Designing a nanobody against an XRE-family transcriptional regulator

Our starting design is a nanobody modelled with its three binding loops, CDR1, CDR2 and CDR3, against a largely helical patch of a Microbacteriaceae transcriptional regulator with an XRE-family helix-turn-helix domain. All structures and binding effects here are computed, and only experiments could confirm them.

Target sequence: MSEKDRLMDDASQATASTRPERLWRHLVGEQLRGIRTERGETLRDVAARAAVSPQYLSEIERGHKEPSSEILAALGESLDTTLLDLTNGVADRLRSATASRGEFTLAA

Starting nanobody: QVQLQESGGGLVQAGDSLRLSCAASGRTDSISGMGWFRQAPGKEREFVAGISRKVGITHYADFVKGRFTISRDNVKNTVYLQMNSLKPEDTAVYYCAAQRRLRRLGREEYYVYWGQGTQVTVSS

Backbone model:
């Protein structure tokens, strides 16, 4: 991925081109994958319970697809979690990412 | 084959802060969710806060949100409960517990390993 080539400065471009909404899709995917792998379950197992294909779940986990609220709820149920806990975990990921960037110290 | 060792309990004044620690040892790669429960005299044991060890999901009981923060140090296999603005109502024995696999963090029945508990007493 080379969107950085234009200016080579993530901090400047992050405020202009990387909005929280765009990051949300990727963080949702990361959260779902994190829960699934921590449960020790395969894409096939989780997808079957949520009535989606393993390929579709893989795309969701990688941030390539944005699930409807109904699909997200079905995935949450398949992963034995609530929509509230899932969304709170995604928000925590976003907070951690922005906090780490805000505390970065410039090298001299 | 997992042992949980709590520390950091004690007697404090209302308004004080306290940090509990729970170190896991043994086959720690066979556990995931970890949590804190408490039991006050004459009450049933209740969930306080939980965290998944790898993905970092957290969940808090409604009564402690905003005052308590759960965190983890996976290098030390330790989970912490930072308790701020303590009240006499927080007086209880605090138990660390762990799940074999990640399940709902607020459900006591999913916790299979338990510490011995550490007393927290908050005087007015």
């Amino acid at each position: 991925m080379s969107e950085k080539d234009r200016l080579m400065d993530d901090a400047s471009q992050a405020t202009a081109s990387t909005r929280p909404e765009r990051l949300w899709r990727h963080l949702v995917g990361e959260q779902l994958r994190g829960i699934r792998t921590e449960r020790g379950e395969t894409l096939r197992d989780v997808a079957a319970r949520a009535a989606v294909s393993p390929q579709y779940l893989s795309e969701i986990e990688r941030g390539h697809k944005e699930p409807s609220s109904e699909i997200l709820a079905a995935l949450g149920e398949s992963l034995d979690t609530t929509l509230l806990d899932l969304t709170n975990g995604v928000a925590d990921r976003l907070r951690s990412a922005t906090a780490s960037r805000g505390e970065f110290t410039l090298a001299a | 084959q997992v042992q949980l060792q709590e520390s950091g309990g004690g007697l404090v004044q209302a308004g004080d802060s306290l940090r509990l620690s729970c170190a896991a040892s043994g086959r720690t790669d066979s556990i995931s969710g970890m949590g804190w429960f408490r039991q006050a005299p004459g009450k049933e044991r209740e969930f306080v806060a939980g965290i998944s060890r790898k993905v970092g999901i957290t969940h808090y009981a409604d009564f402690v949100k905003g005052r308590f923060t759960i965190s983890r140090d996976n290098v030390k296999n330790t989970v912490y409960l930072q308790m701020n603005s303590l009240k006499p109502e927080d007086t209880a024995v605090y138990y660390c517990a762990a799940q074999r696999r990640l399940r709902r963090l607020g459900r006591e029945e999913y916790y299979v390993y338990w510490g011995q508990g550490t007393q927290v007493t908050v005087s007015s």

Numbering runs sequentially along each chain, not by an antibody scheme. The nanobody gathers around target Glu38, which hydrogen-bonds with binder Ser32 and the backbone of Arg53, Lys54 and Val55. Binder Val55, Ile57 and Leu102 rest against the same helix. Binder Arg104 forms a salt bridge with target Asp80, while Arg103 lies near the like charge of target Arg39. This is our baseline until a candidate improves on it.

What happens with Arg53→Tyr/Leu102→Ala, in the binder's CDR2 and CDR3? Predicted binding is weaker, and no reliable pose emerges. Alanine probably cannot cover target Glu38 and Arg39 as leucine does, though the tyrosine may also disturb the backbone bond to Glu38.

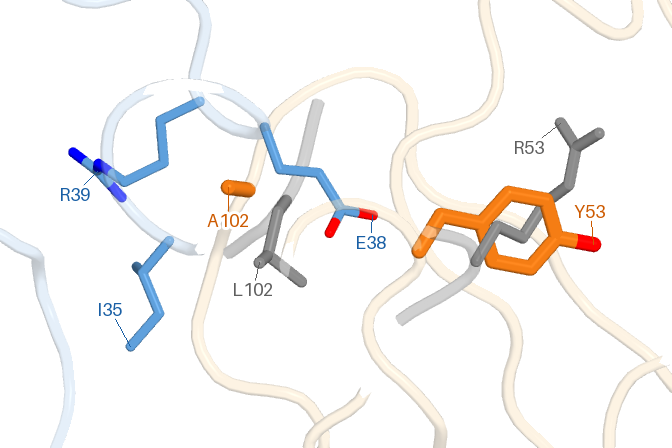
Leu102→Ala/Arg53→Tyr is overlaid on the earlier pose, with old side chains gray, new ones orange and target Ile35, Glu38 and Arg39 blue. The close-ups each come from a single predicted structure, whose polar contacts are dashed; the discussion ignores those that don't recur across predictions.

How does Ser52→Leu/Arg103→Lys fare in those same loops? It comes out behind in the prediction, with its placement uncertain. Leucine adds bulk where serine just grazes target Glu38, and lysine keeps the positive charge that sat near target Arg39.

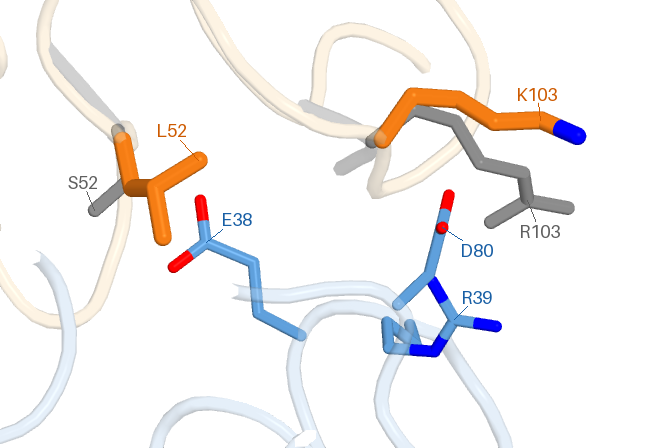
Arg103→Lys/Ser52→Leu is laid onto the earlier pose beside target Glu38, Arg39 and Asp80.

What if two arginines go, in Arg53→His/Arg104→Ile? The predicted effect is negative. There is no dependable pose to inspect, but isoleucine cannot keep the salt bridge to target Asp80, and histidine alters a residue whose backbone holds target Glu38. Either could matter.

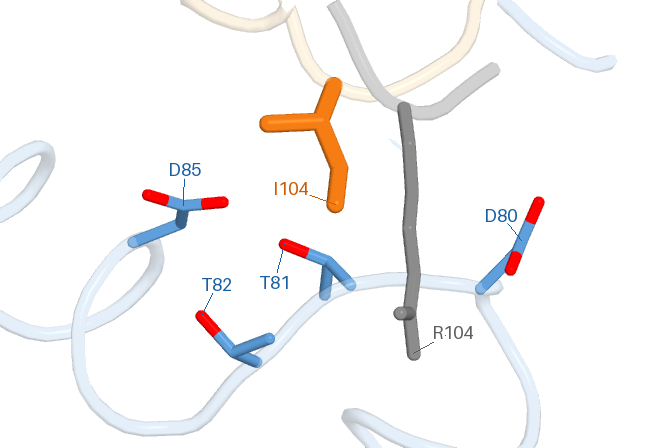
Arg104→Ile appears with target Asp80, Thr81, Thr82 and Asp85.

And Ser52→Pro/Tyr110→Phe, again in CDR2 and CDR3? Predicted binding is reduced, and the arrangement is unresolved. Binder Tyr110 has no steady target contact, so suspicion falls on proline, which may constrain the backbone beside target Glu38.

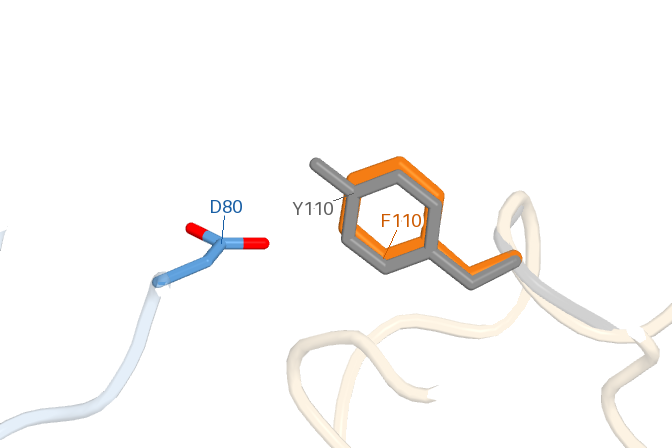
Tyr110→Phe is superimposed on the earlier pose near target Asp80.

What does Gly33→Val/Ile57→Gln do in CDR1 and CDR2? Predicted binding is improved. Binder position 57 trades packing against target Ile35 for a hydrogen bond to target Thr81, while Val33 makes no lasting contact. Elsewhere, binder Ser32 loses its packing on target Glu38, but Leu102 reaches target Ile35, and Arg103 and Arg104 gain salt bridges to target Asp80 and Glu77, respectively. Glutamine plausibly suits this polar edge of the site, though valine could help by reshaping the loops. Both edits enter the baseline.

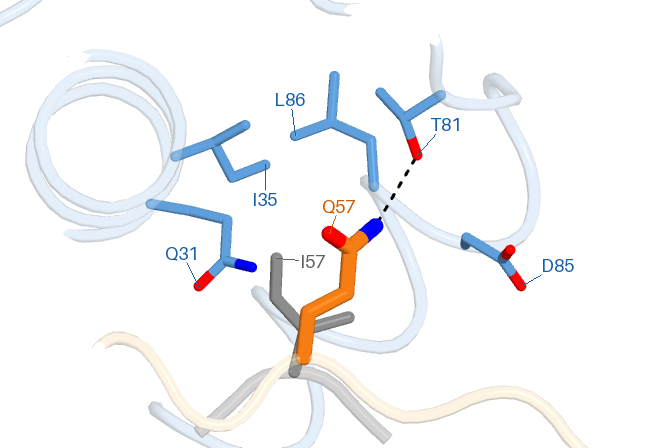
Ile57→Gln is shown among target Gln31, Ile35, Thr81, Asp85 and Leu86.

What follows when serines in those loops change, in Ser32→Ala/Ser52→Thr? Predicted binding is much weaker, with no settled pose. In this baseline, binder Ser52 hydrogen-bonds to target Glu38 and Ser32 brushes it. Removing one hydroxyl and adding a methyl beside the other may spoil the fit around the carboxylate.

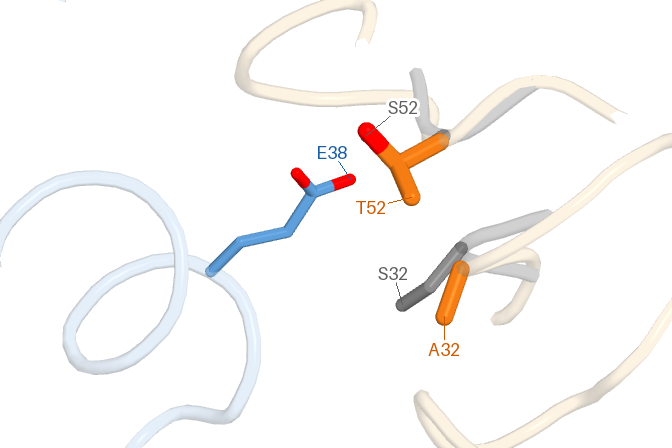
Ser52→Thr/Ser32→Ala is overlaid on the earlier pose around target Glu38.

How does CDR2 respond to Lys54→Tyr/Val55→Leu? This candidate falls far behind in the prediction and cannot be placed reliably. Both original residues hold target Glu38 through their backbone, and valine lies against target Gly34 and Ile35. Bulkier side chains might push the loop away from that helix.

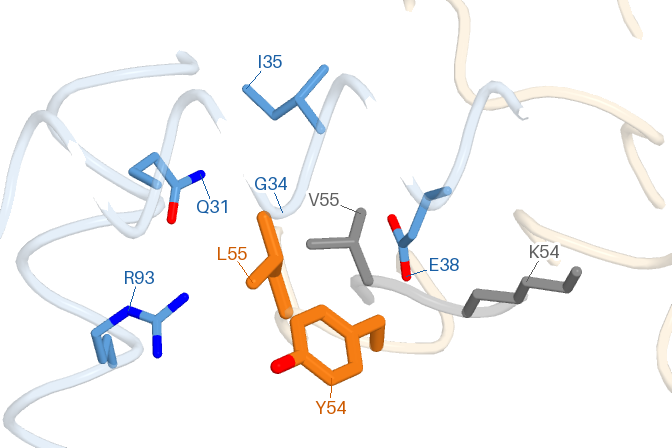
Val55→Leu/Lys54→Tyr appears with target Gln31, Gly34, Ile35, Glu38 and Arg93.

What about aromatic rings in CDR1 and CDR2, with Ser32→Tyr/Arg53→Tyr? The predicted effect is strongly negative. The new contacts are uncertain, but both positions border target Glu38, where large rings could crowd the backbone hydrogen bonds.

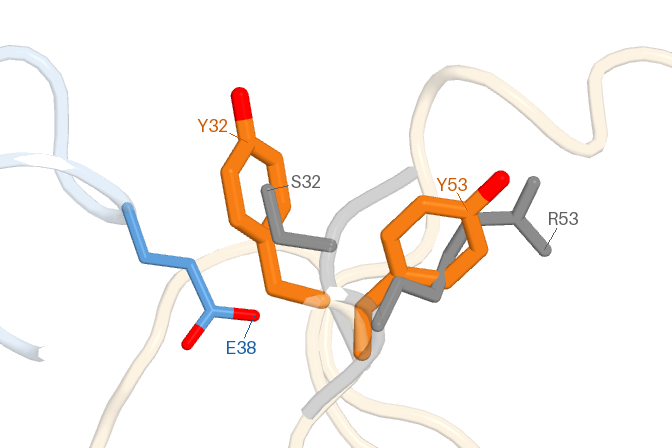
Arg53→Tyr/Ser32→Tyr is drawn beside target Glu38.

Where does Lys54→His/Arg104→Leu, in CDR2 and CDR3, leave us? Predicted binding is greatly reduced, and no clear pose remains. Binder Arg104 has salt bridges to target Glu77 and Asp80 and lies along target Asp80, Thr81 and Thr82. Leucine may suit that polar surface poorly, although histidine beside target Glu38 could share the blame.

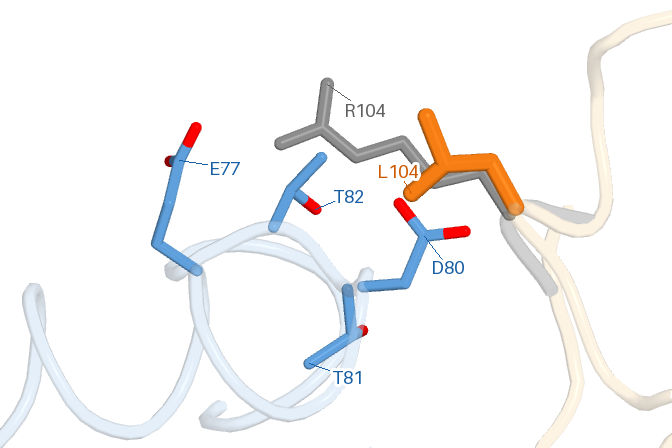
Arg104→Leu is laid onto the earlier pose by target Glu77, Asp80, Thr81 and Thr82.

How does Ser52→Pro/Tyr110→Phe behave on the present baseline? It comes out far behind in the prediction, again without a trustworthy pose. Binder Tyr110 only skims target Asp80, but Ser52 now hydrogen-bonds to target Glu38, and proline has neither a hydroxyl nor a backbone NH to donate.

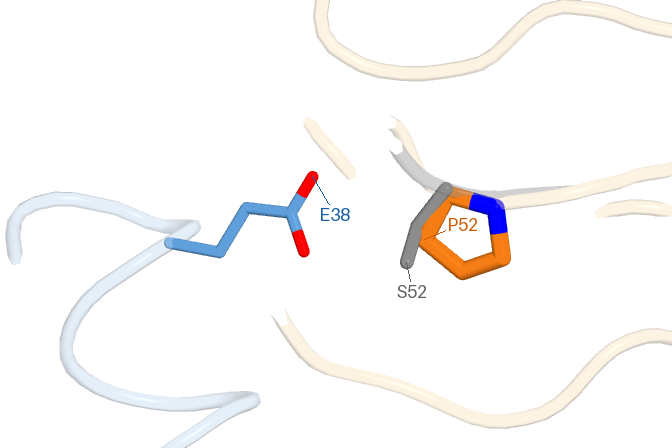
Ser52→Pro is superimposed on the earlier pose next to target Glu38.

What comes of replacing two CDR3 arginines, in Arg101→Gln/Arg104→His? Predicted binding is stronger. Binder His104 keeps only packing against target Asp80, the salt bridges from positions 103 and 104 vanish, and position 101 loses its faint touch on target Arg39. These local losses do not explain the gain. However, binder Gln57 now meets target Ile35 and hydrogen-bonds to target Gln31 and the backbone of Asp85, suggesting that CDR2 seats better. Both edits are carried forward.

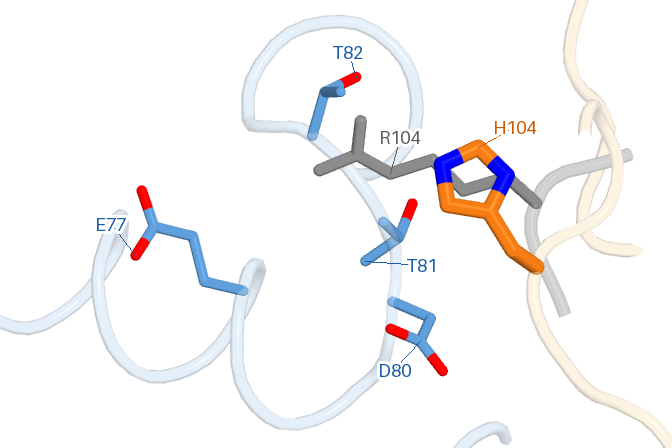
Arg104→His is shown with target Glu77, Asp80, Thr81 and Thr82.

What if CDR2 becomes more hydrophobic, through Arg53→Leu/Gln57→Ile? Predicted binding is sharply reduced, leaving the pose in doubt. Isoleucine cannot reproduce glutamine's side-chain hydrogen bonds, so the links to target Gln31 and Asp85 are probably lost. Leucine may also unsettle the backbone beside target Glu38.

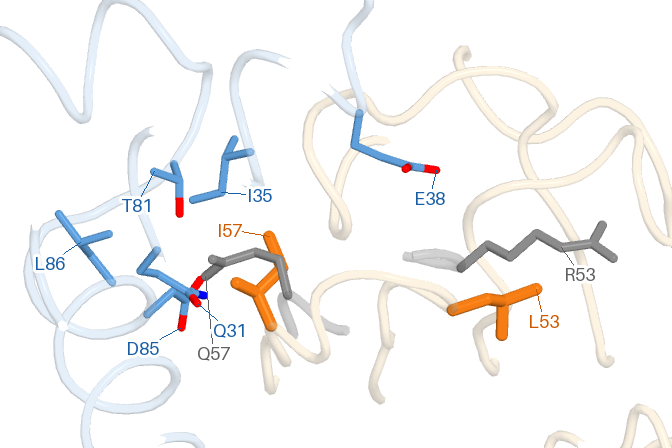
Gln57→Ile/Arg53→Leu appears among target Gln31, Ile35, Glu38 and Asp85.

How about Leu102→Tyr/Arg103→Ile in CDR3? The prediction puts it far behind, with no convincing placement. Removing a positive charge near target Arg39 should ease repulsion, but tyrosine may not fit where leucine lies against target Glu38 and Arg39. The pair leaves the cause open.

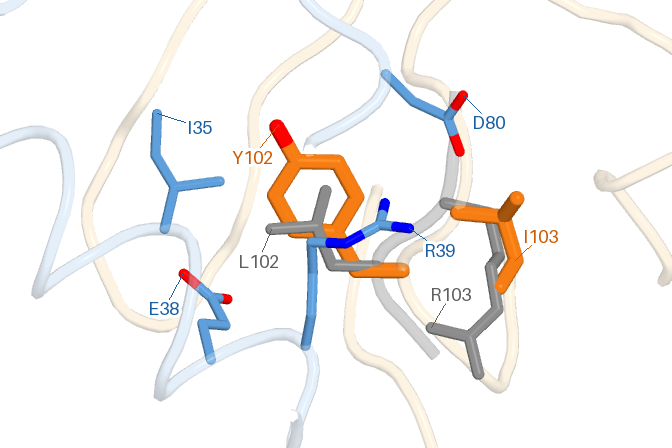
Leu102→Tyr/Arg103→Ile is overlaid on the earlier pose with target Ile35, Glu38, Arg39 and Asp80.

What do we get from Arg53→Tyr/Thr58→His in CDR2? Predicted binding is far weaker. Binder His58 rests against target Asn88, whereas threonine hardly reached target Asp85. But Tyr53 loses the backbone bond to target Glu38, binder Ser32 loses its bond there too, and Gln57 loses its bonds to target Gln31 and Asp85. A new peripheral contact apparently cannot repay that damage.

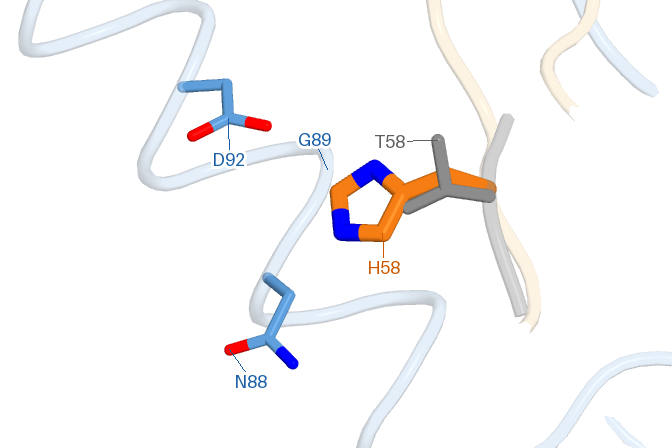
Thr58→His is drawn near target Asn88, Gly89 and Asp92.

And two isoleucines in that loop, Val55→Ile/Gln57→Ile? The predicted effect is heavily negative, and the complex is poorly defined. An extra carbon may crowd target Gly34 and Ile35, while binder position 57 again gives up its hydrogen-bonding amide.

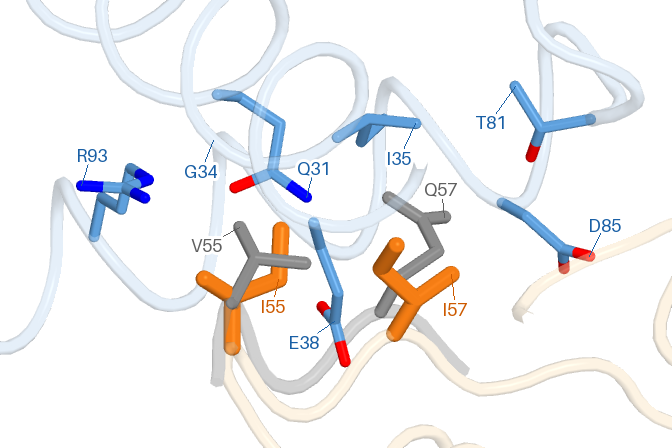
Val55→Ile/Gln57→Ile is shown with target Gln31, Gly34, Ile35, Glu38 and Asp85.

Which way does Lys54→Val/Arg100→Lys, in CDR2 and CDR3, move things? It comes out ahead in the prediction. Binder Val54 keeps lysine's packing and backbone bond with target Glu38, so a positive charge seems unnecessary there. Position 100 still has no steady contact, but neighbouring Gln101 now lies against target Arg39. The benefit may come from loop shape, and neither edit can claim it alone. Both join the baseline.

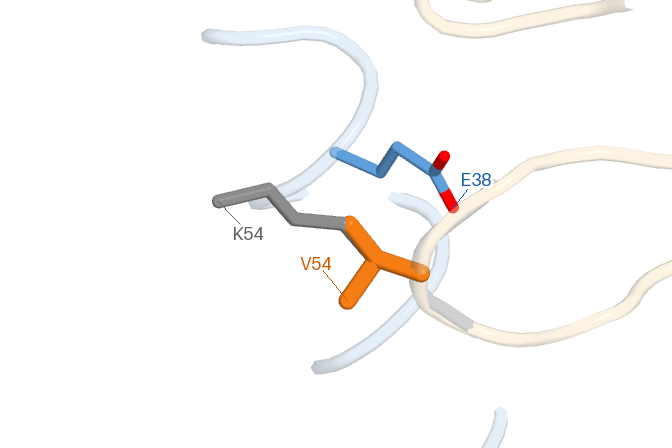
Lys54→Val appears beside target Glu38.

What of the conservative CDR3 pair Leu102→Val/Arg103→Lys? Predicted binding is much reduced, with no dependable pose. The shorter valine may fail to span target Ile35, Glu38 and Arg39, and lysine may not preserve arginine's hydrogen bond to the backbone of target Arg39.

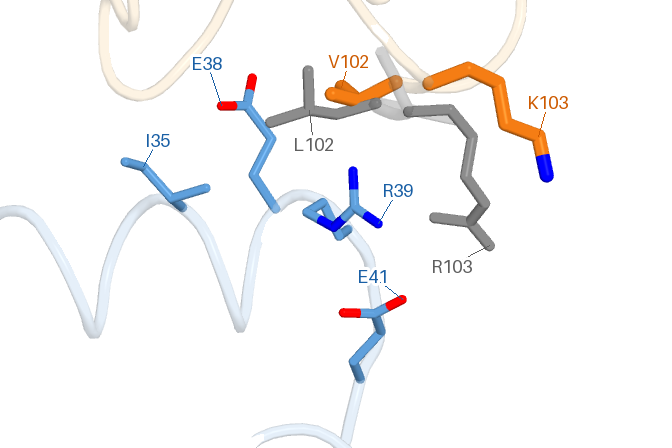
Leu102→Val/Arg103→Lys is drawn with target Ile35, Glu38, Arg39 and Glu41.

How does Ser32→Asp/Leu102→Gln fare in CDR1 and CDR3? It lands far behind in the prediction, its position on the target unclear. Aspartate puts a negative charge where serine hydrogen-bonds to target Glu38, inviting repulsion, and glutamine is probably a poorer partner than leucine for target Ile35.

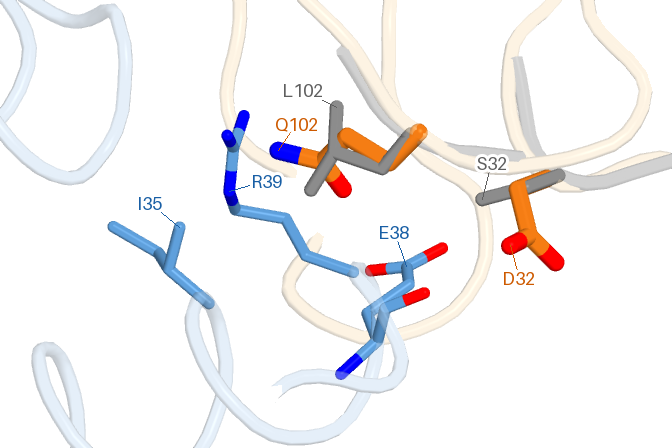
Leu102→Gln/Ser32→Asp is laid onto the earlier pose beside target Ile35, Glu38 and Arg39.

The best design therefore carries Gly33→Val/Lys54→Val/Ile57→Gln/Arg100→Lys/Arg101→Gln/Arg104→His. Its predicted binding is far stronger than that of the starting design, and its interface is modelled with confidence.

Final nanobody: QVQLQESGGGLVQAGDSLRLSCAASGRTDSISVMGWFRQAPGKEREFVAGISRVVGQTHYADFVKGRFTISRDNVKNTVYLQMNSLKPEDTAVYYCAAQKQLRHLGREEYYVYWGQGTQVTVSS

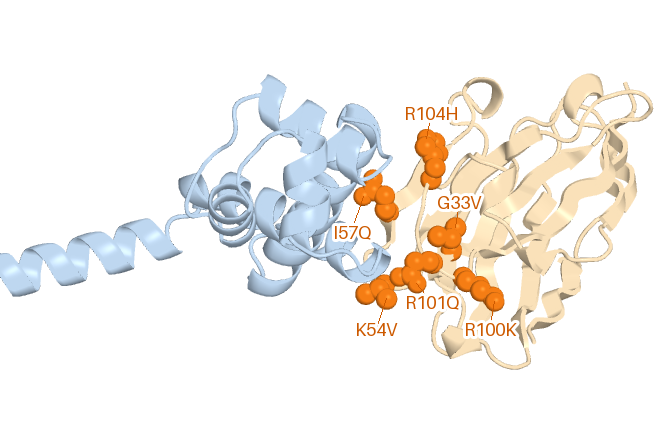
The whole final complex shows the target in pale blue and the binder in pale orange, with side chains that differ from the start as orange spheres.

So what does this target want from a binder? The predictions favor a cradle of hydrogen bonds around target Glu38, built from small serines at binder positions 32 and 52 and the backbone of positions 53 to 55. Arginine stays at 53, and valine serves at 54. Alongside, they favor closely sized aliphatic residues: binder Val55 against target Gly34 and Ile35, and Leu102 across target Ile35, Glu38 and Arg39.

Around that core they favor polar partners. Binder Gln57 links target Gln31 to the backbone of Asp85, and binder His59 also bonds to target Asp85. Binder Gln101 and Arg103 hold the target backbone at Arg39, while His104 rests on target Asp80, where a salt bridge appears dispensable.

Because every edit came paired, the warnings are inferences. The predictions argue against replacing either serine or Arg53, putting rings at 54, enlarging Val55, changing the size or polarity of Leu102, or placing aliphatic side chains at 57 and 104.